# Nanobody variants against cell division protein ZapA

The target was cell division protein ZapA from Jeotgalicoccus.

Target sequence: MGERKTRIAVKIYNEYYTLVGTDSEEHLRKVAEEVDSNITAIASNSPGLDTTRKAVLTACNIMDDYIKLKEKYEALEKEHSALKKGN

Starting nanobody, numbered sequentially rather than by an antibody scheme: ELQLVESGGGLVQAGGSLTVSCAASGFFLDLRPYHWSRQAPGKERELVATIDRDGNINYADTVKGRFTISRDNAKNTLYLQMNSLKPEDTAMYYCARTLGVTPGGYYWGQGTQVTVSG

The two are predicted to dock like this:
Amino acid sequence: MGERKTRIAVKIYNEYYTLVGTDSEEHLRKVAEEVDSNITAIASNSPGLDTTRKAVLTACNIMDDYIKLKEKYEALEKEHSALKKGN
Amino acid sequence: ELQLVESGGGLVQAGGSLTVSCAASGFFLDLRPYHWSRQAPGKERELVATIDRDGNINYADTVKGRFTISRDNAKNTLYLQMNSLKPEDTAMYYCARTLGVTPGGYYWGQGTQVTVSG
Repeated sequence: MGERKTRIAVKIYNEYYTLVGTDSEEHLRKVAEEVDSNITAIASNSPGLDTTRKAVLTACNIMDDYIKLKEKYEALEKEHSALKKGN
Repeated sequence: ELQLVESGGGLVQAGGSLTVSCAASGFFLDLRPYHWSRQAPGKERELVATIDRDGNINYADTVKGRFTISRDNAKNTLYLQMNSLKPEDTAMYYCARTLGVTPGGYYWGQGTQVTVSG
């Protein structure tokens, strides 16, 4: 059982976290950078919110994008499958 | 990281044309509404053009017929083509994106200056 887990320390909104995964360090750093960018945008627009609420709003905004991307991906998959069958 | 970077501003003669661009990173352009706004010195920022998720476009009356908003999803870039430019179009031009489900919030770029001489 080969060990291919990556373990890195990242800083998100001035707090340190450890990310662990089977993906590259580059990928995990990108995940952390995207989360940091999103929560920073929330903080700039809502300086009075506590960190927990900022984090929840960040998760909502990211999940909103994820759901929309998933819908787009599913539509493209259907279109792609129809093109293959039309040989 | 999430960034909006405007470019393409400059000095142009009245009656001329100019295209400004907004390179987005971190998101796809067709998931949320985007807009161009502008702010002249001493004036309030005003909305210029919007494009929503589905591609519906609206323009301010002051630019309708002269300006065209568009997006290139493959390049993740929003454009504003400005024709028949007038000195009153002189302003800092900003692209902006809604924050998502957060009420009243926008993510703004740094802006690009457009100056129309005449």

All structures and binding outcomes here were estimated computationally, and none was measured.

## CDR1 and the middle of CDR3

The first trial, p.Leu29Val in CDR1, was favored by the calculation. Neither leucine nor the shorter, branched valine made a lasting contact with ZapA, and the only change noted nearby was that the binder's Leu31 stopped resting against target Asp65. The contacts did not explain the gain. This variant became the parent sequence, meaning the best design so far and the one on which the next swap was made.

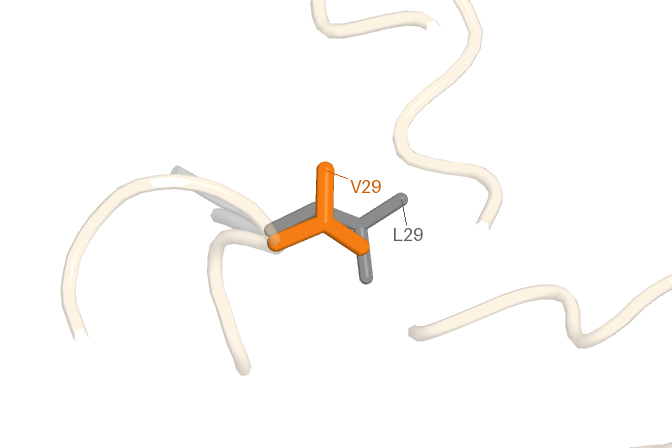
The p.Leu29Val site, with no target residue near enough to draw; close-ups show the old side chain in gray, the new one in orange and target residues in blue. In every panel, a dashed line is a polar contact in that particular model; the text goes by what most predictions agree on, which may be fewer bonds.

Next came p.Gly100Ala in CDR3, and predicted affinity was higher. Glycine had only grazed target Asn61, whereas alanine formed a backbone hydrogen bond to it and packed against both Asn61 and Asp64. The binder's Arg32 also gained a hydrogen bond to Asn61, while binder residues Leu99 and Val101 lost their backbone bonds to it and Val101 came away from target Cys60. Alanine adds a methyl group and restricts the backbone more than glycine does, so it may have both filled a small gap and steadied the loop. Ala100 was kept.

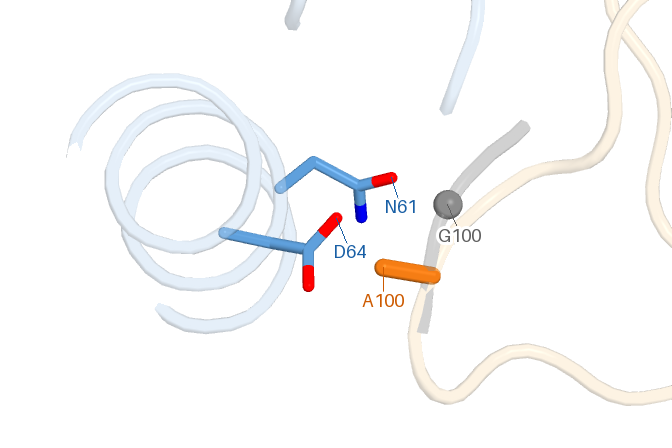
The p.Gly100Ala swap beside target Asn61 and Asp64.

One position along, p.Val101Phe gave a better predicted binder. In the parent sequence, valine made only glancing contact with target Leu57, Cys60 and Asn61. Phenylalanine lay against Cys60 and Asp64, although the binder's Ala100 gave up its packing on Asn61. The larger ring probably reached a stretch of helix surface that valine was too short to cover well. Phe101 was carried forward.

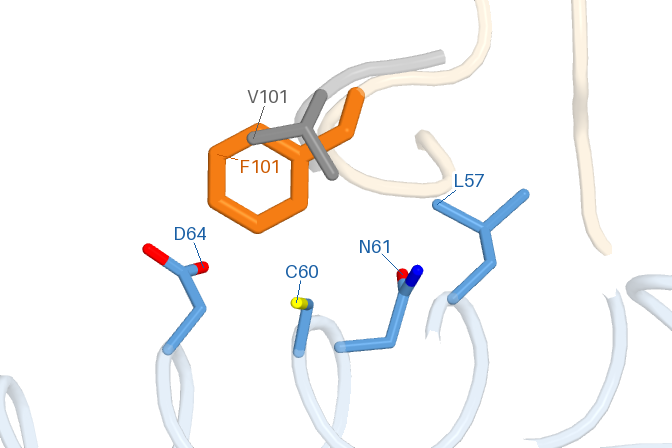
The p.Val101Phe swap with target Leu57, Cys60, Asn61 and Asp64.

## Packing around target Leu69, Leu57 and Asn45

In CDR1, p.Phe28Leu was predicted to be neutral. The phenylalanine ring had rested on target Leu69, and leucine only brushed Leu69 and Lys72. Loosening this hydrophobic contact had no evident cost, which suggested that it contributed little. The parent sequence kept Phe28.

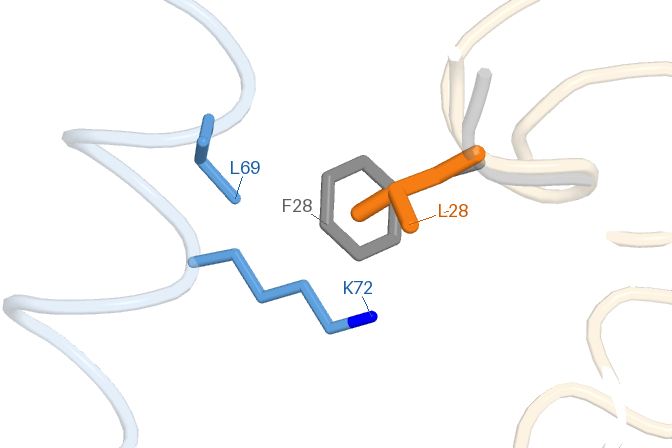
The p.Phe28Leu swap near target Leu69 and Lys72.

The following trial combined p.Phe101His with p.Thr102Phe in CDR3, and the pair was disfavored by the calculation. Histidine retained the contact with target Cys60 but lost the one with Asp64. At position 102, phenylalanine packed against target Asn45, Ser46 and Leu57, which threonine had scarcely reached, and the binder's Ala100 regained its packing on Asn61.

Added contact therefore did not guarantee a better prediction. The smaller, more polar histidine may have covered its patch less well, or the new ring at 102 may have been too bulky, but the trial could not separate these possibilities. Neither swap was kept.

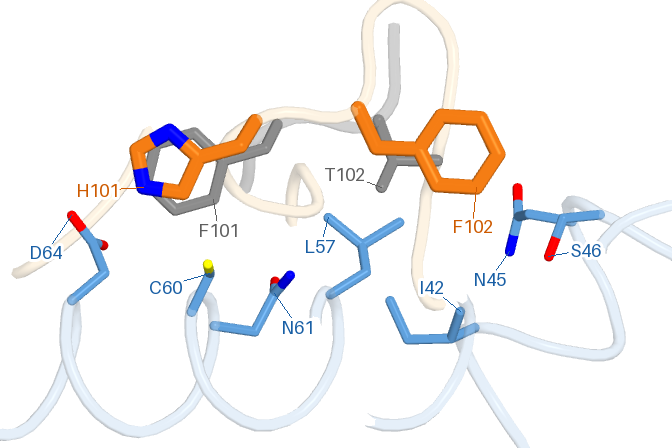
The p.Phe101His and p.Thr102Phe swaps with target Ile42, Asn45, Ser46, Leu57, Cys60, Asn61 and Asp64.

With p.Phe28Ile, predicted affinity was about the same as for the parent sequence. Isoleucine lost the packing on target Leu69 and merely skimmed Lys72, while the binder's Glu1 came near the similarly charged target Glu33. Together with the leucine result, this implied that position 28 did not need an aromatic ring. Phe28 again stayed.

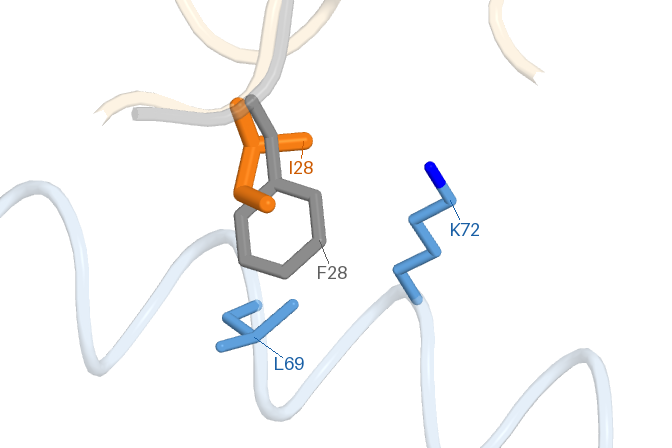
The p.Phe28Ile swap near target Leu69 and Lys72.

The calculation was indifferent to p.Gly105Thr in CDR3. Threonine settled against target Asn45, which glycine had hardly touched, but the binder's Ala100 lost its packing on target Asp64. The gain and loss may have offset each other, or both may have been minor. Gly105 remained.

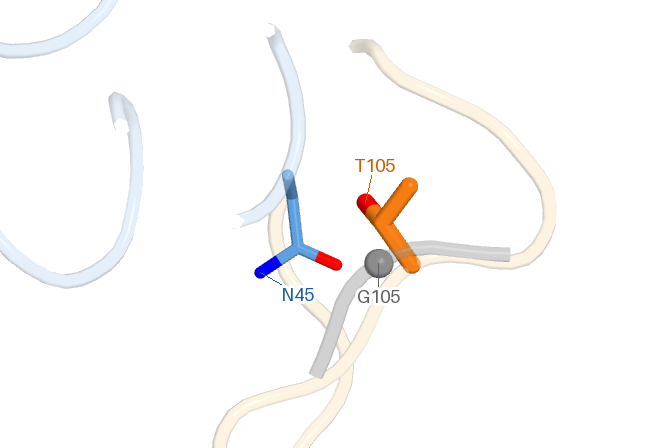
The p.Gly105Thr swap beside target Asn45.

Made together, p.Tyr34Thr in CDR1 and p.Thr102Ile in CDR3 were predicted to be beneficial. Position 34 had no persistent target contact with either side chain. At 102, threonine's faint contacts with target Asn45, Ser46 and Leu57 gave way to isoleucine packing against Ile42, Asn45 and Leu57. The binder's N-terminus also gained backbone hydrogen bonds, from Glu1 to target Glu34 and from Leu2 to target Ser37.

Isoleucine shares threonine's branching near the backbone but is larger and nonpolar, a plausible match for the target's Ile42 and Leu57. Still, neither swap was tested alone, and an indirect effect of position 34 on the loops could not be excluded. Both entered the parent sequence.

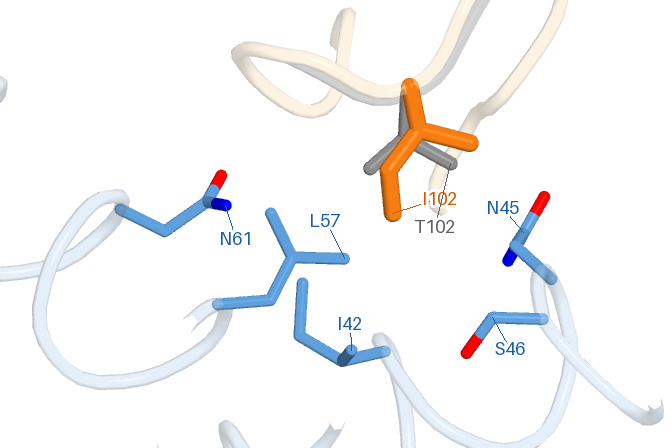
The p.Thr102Ile swap among target Ile42, Asn45, Ser46, Leu57 and Asn61.

## Along CDR1

Restoring the starting residue with p.Val29Leu left predicted affinity essentially unchanged. As before, neither side chain engaged ZapA steadily, though this time the binder's Leu31 lost its packing on target Leu69. Valine's earlier advantage did not reappear, so it may have depended on the surrounding sequence. Val29 was retained.

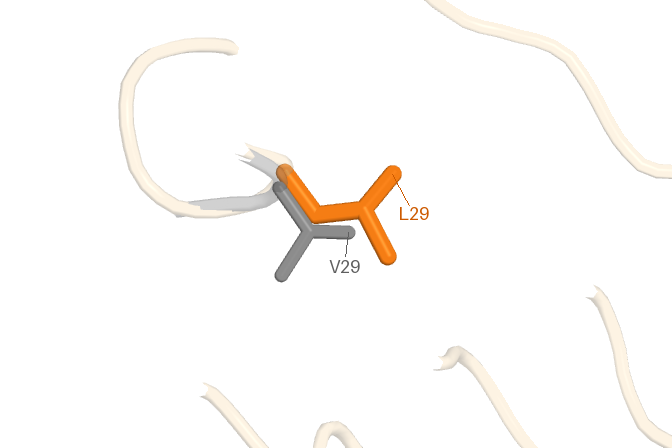
The p.Val29Leu site, with no target residue close enough to be shown.

The p.Gly26Pro variant was neither a better nor a poorer predicted binder. Proline leaned on target Glu34, where glycine had made only fleeting contact, and the binder's Leu99 picked up packing on target Ala41. The loop apparently accommodated a much more rigid residue, but the added contacts brought no clear benefit. The parent sequence kept Gly26.

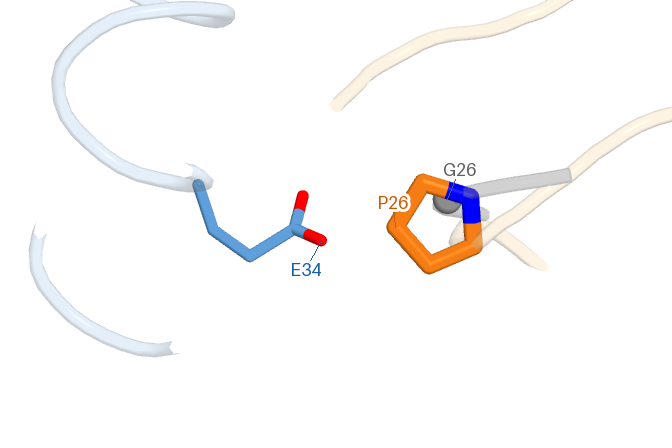
The p.Gly26Pro swap beside target Glu34.

For p.Arg32Gln, predicted affinity was lower. Arginine had formed salt bridges with target Asp64 and Asp65 and hydrogen bonds to both the backbone and side chain of Asn61, while lying close to the positively charged Lys68. Glutamine hydrogen-bonded to Asp64, Asp65 and Lys68 instead. Elsewhere, binder Leu31 lost its backbone bond to Lys68 and binder Leu2 its packing on Ser37, while the binder's Leu31 and Phe101 gained packing on target Lys72 and Asn61, respectively.

A neutral amide removed the like-charge pairing with Lys68, but it could not balance the neighboring aspartates. The salt bridges and the bonds to Asn61 were probably worth more than that relief. Arg32 stayed.

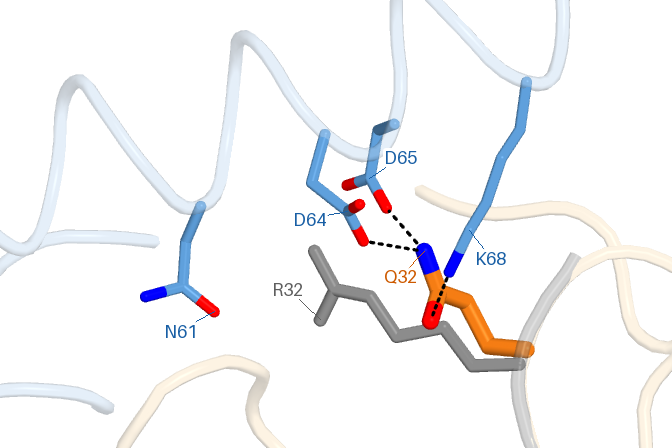
The p.Arg32Gln swap with target Asn61, Asp64, Asp65 and Lys68.

## The Leu57 patch and the charged stretch from Asp64 to Glu71

Shortening a CDR3 side chain with p.Ile102Val was predicted to be neutral. Valine held on to target Leu57 but no longer packed against Ile42 or Asn45. A smaller branched hydrophobe on Leu57 thus seemed sufficient in this background. Ile102 remained in the parent sequence.

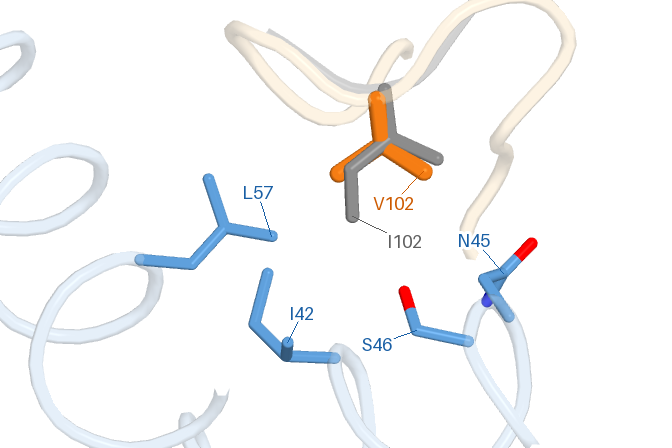
The p.Ile102Val swap with target Ile42, Asn45, Ser46 and Leu57.

In CDR2, p.Arg53Ala was neither favored nor disfavored by the calculation. Arginine had lain along target Lys68 and formed a salt bridge with Glu71, and alanine kept neither contact. The binder's Leu31 also shifted its packing from target Leu69 to Lys72. Salt bridges often give little net benefit because both charges are well hydrated when apart, which may have been the case here. The swap was not adopted.

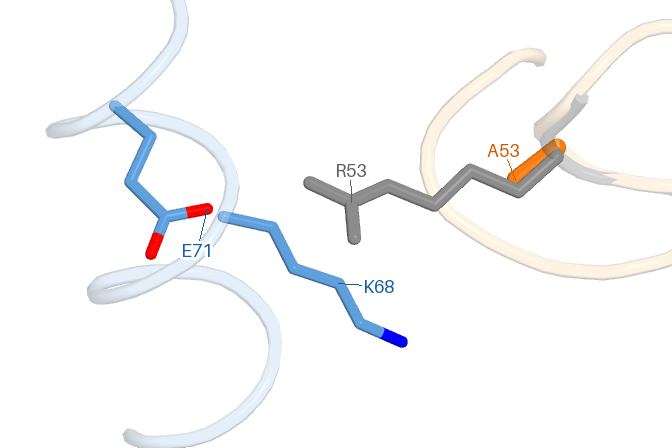
The p.Arg53Ala swap near target Lys68 and Glu71.

Back in CDR1, p.Arg32Tyr was predicted to be strongly deleterious. Tyrosine hydrogen-bonded to target Asp65 and rested on Lys68, but arginine's salt bridges to Asp64 and Asp65 and its bonds to Asn61 were gone. The binder's Leu2 also lost its hold on target Ser37 and Asn38. New packing by binder Phe28, Leu99 and Phe101, on target Lys72, Ile42 and Asn61 respectively, did not compensate.

As with glutamine, the likeliest cause was the loss of a positive, hydrogen-bonding group at an acidic site. The larger penalty may have reflected a stiff, bulky ring disturbing how the nanobody sat on the target. Arg32 was retained.

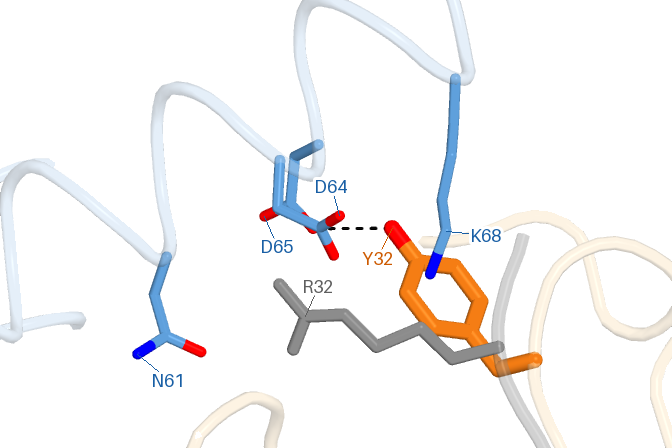
The p.Arg32Tyr swap with target Asn61, Asp64, Asp65 and Lys68.

## Beside target Asn45 and Glu71

The p.Gly105Ala swap made no appreciable difference to predicted affinity. Alanine turned glycine's marginal touch on target Asn45 into packing, but the binder's Ile102 lost its packing on that residue and Tyr106 lost its backbone hydrogen bond to it. As with threonine, a side chain here appeared to trade existing contacts for a new one. Gly105 stayed.

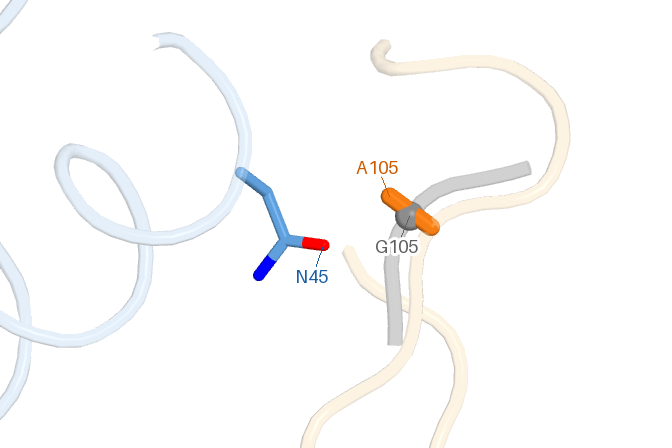
The p.Gly105Ala swap beside target Asn45.

In CDR2, p.Arg53Lys was predicted to be neutral. Lysine preserved the positive charge and the packing on target Lys68 but not the salt bridge to Glu71, and the binder's Leu31 came off target Leu69. This agreed with the alanine trial in suggesting that the bridge was dispensable. The parent sequence was unchanged.

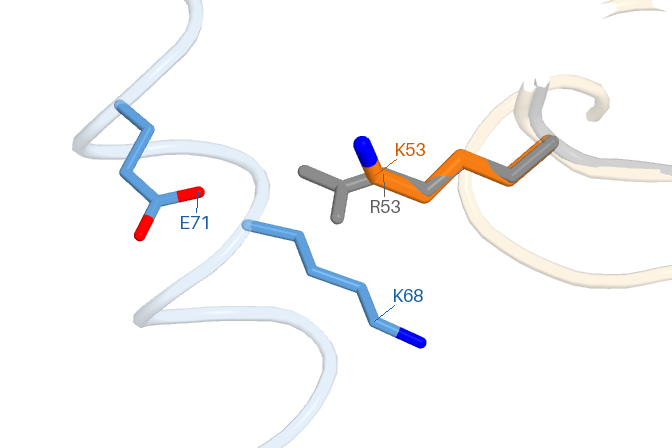
The p.Arg53Lys swap near target Lys68 and Glu71.

## The whole interface

The best design of the series carried p.Leu29Val, p.Tyr34Thr, p.Gly100Ala, p.Val101Phe and p.Thr102Ile. It was a far better predicted binder than the starting nanobody, although confidence in its modelled interface was only moderate.

Final sequence: ELQLVESGGGLVQAGGSLTVSCAASGFFVDLRPTHWSRQAPGKERELVATIDRDGNINYADTVKGRFTISRDNAKNTLYLQMNSLKPEDTAMYYCARTLAFIPGGYYWGQGTQVTVSG

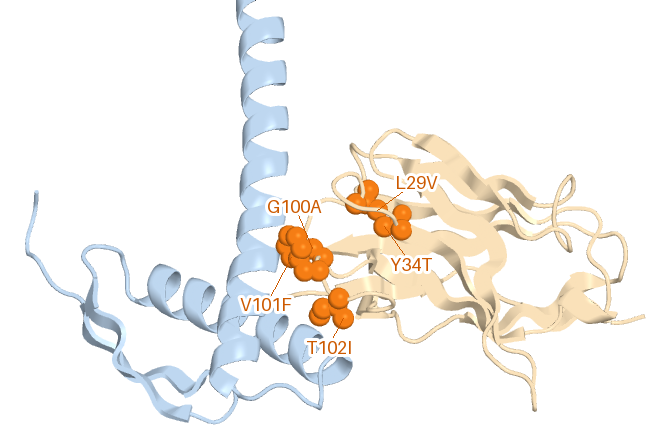
The final complex, with ZapA in pale blue, the nanobody in pale orange and the side chains that differ from the start as orange spheres.

Against this helical surface of ZapA, the predictions favored a charged anchor next to a closely packed CDR3. The anchor was the binder's Arg32, which engaged target Asn61, Asp64 and Asp65. In CDR3 they favored alanine over glycine at 100, beside Asn61 and Asp64, and a large nonpolar ring at 101, over Cys60 and Asp64. At 102, isoleucine and valine served about equally against target Leu57, though the gain over threonine was seen only together with p.Tyr34Thr.

Binder positions 26, 28, 53 and 105 tolerated the swaps tried without improving, and the preference for valine at 29 did not hold in the later background. The changes to avoid, according to the predictions, were replacing Arg32 with an uncharged residue, especially tyrosine, and combining histidine at 101 with phenylalanine at 102.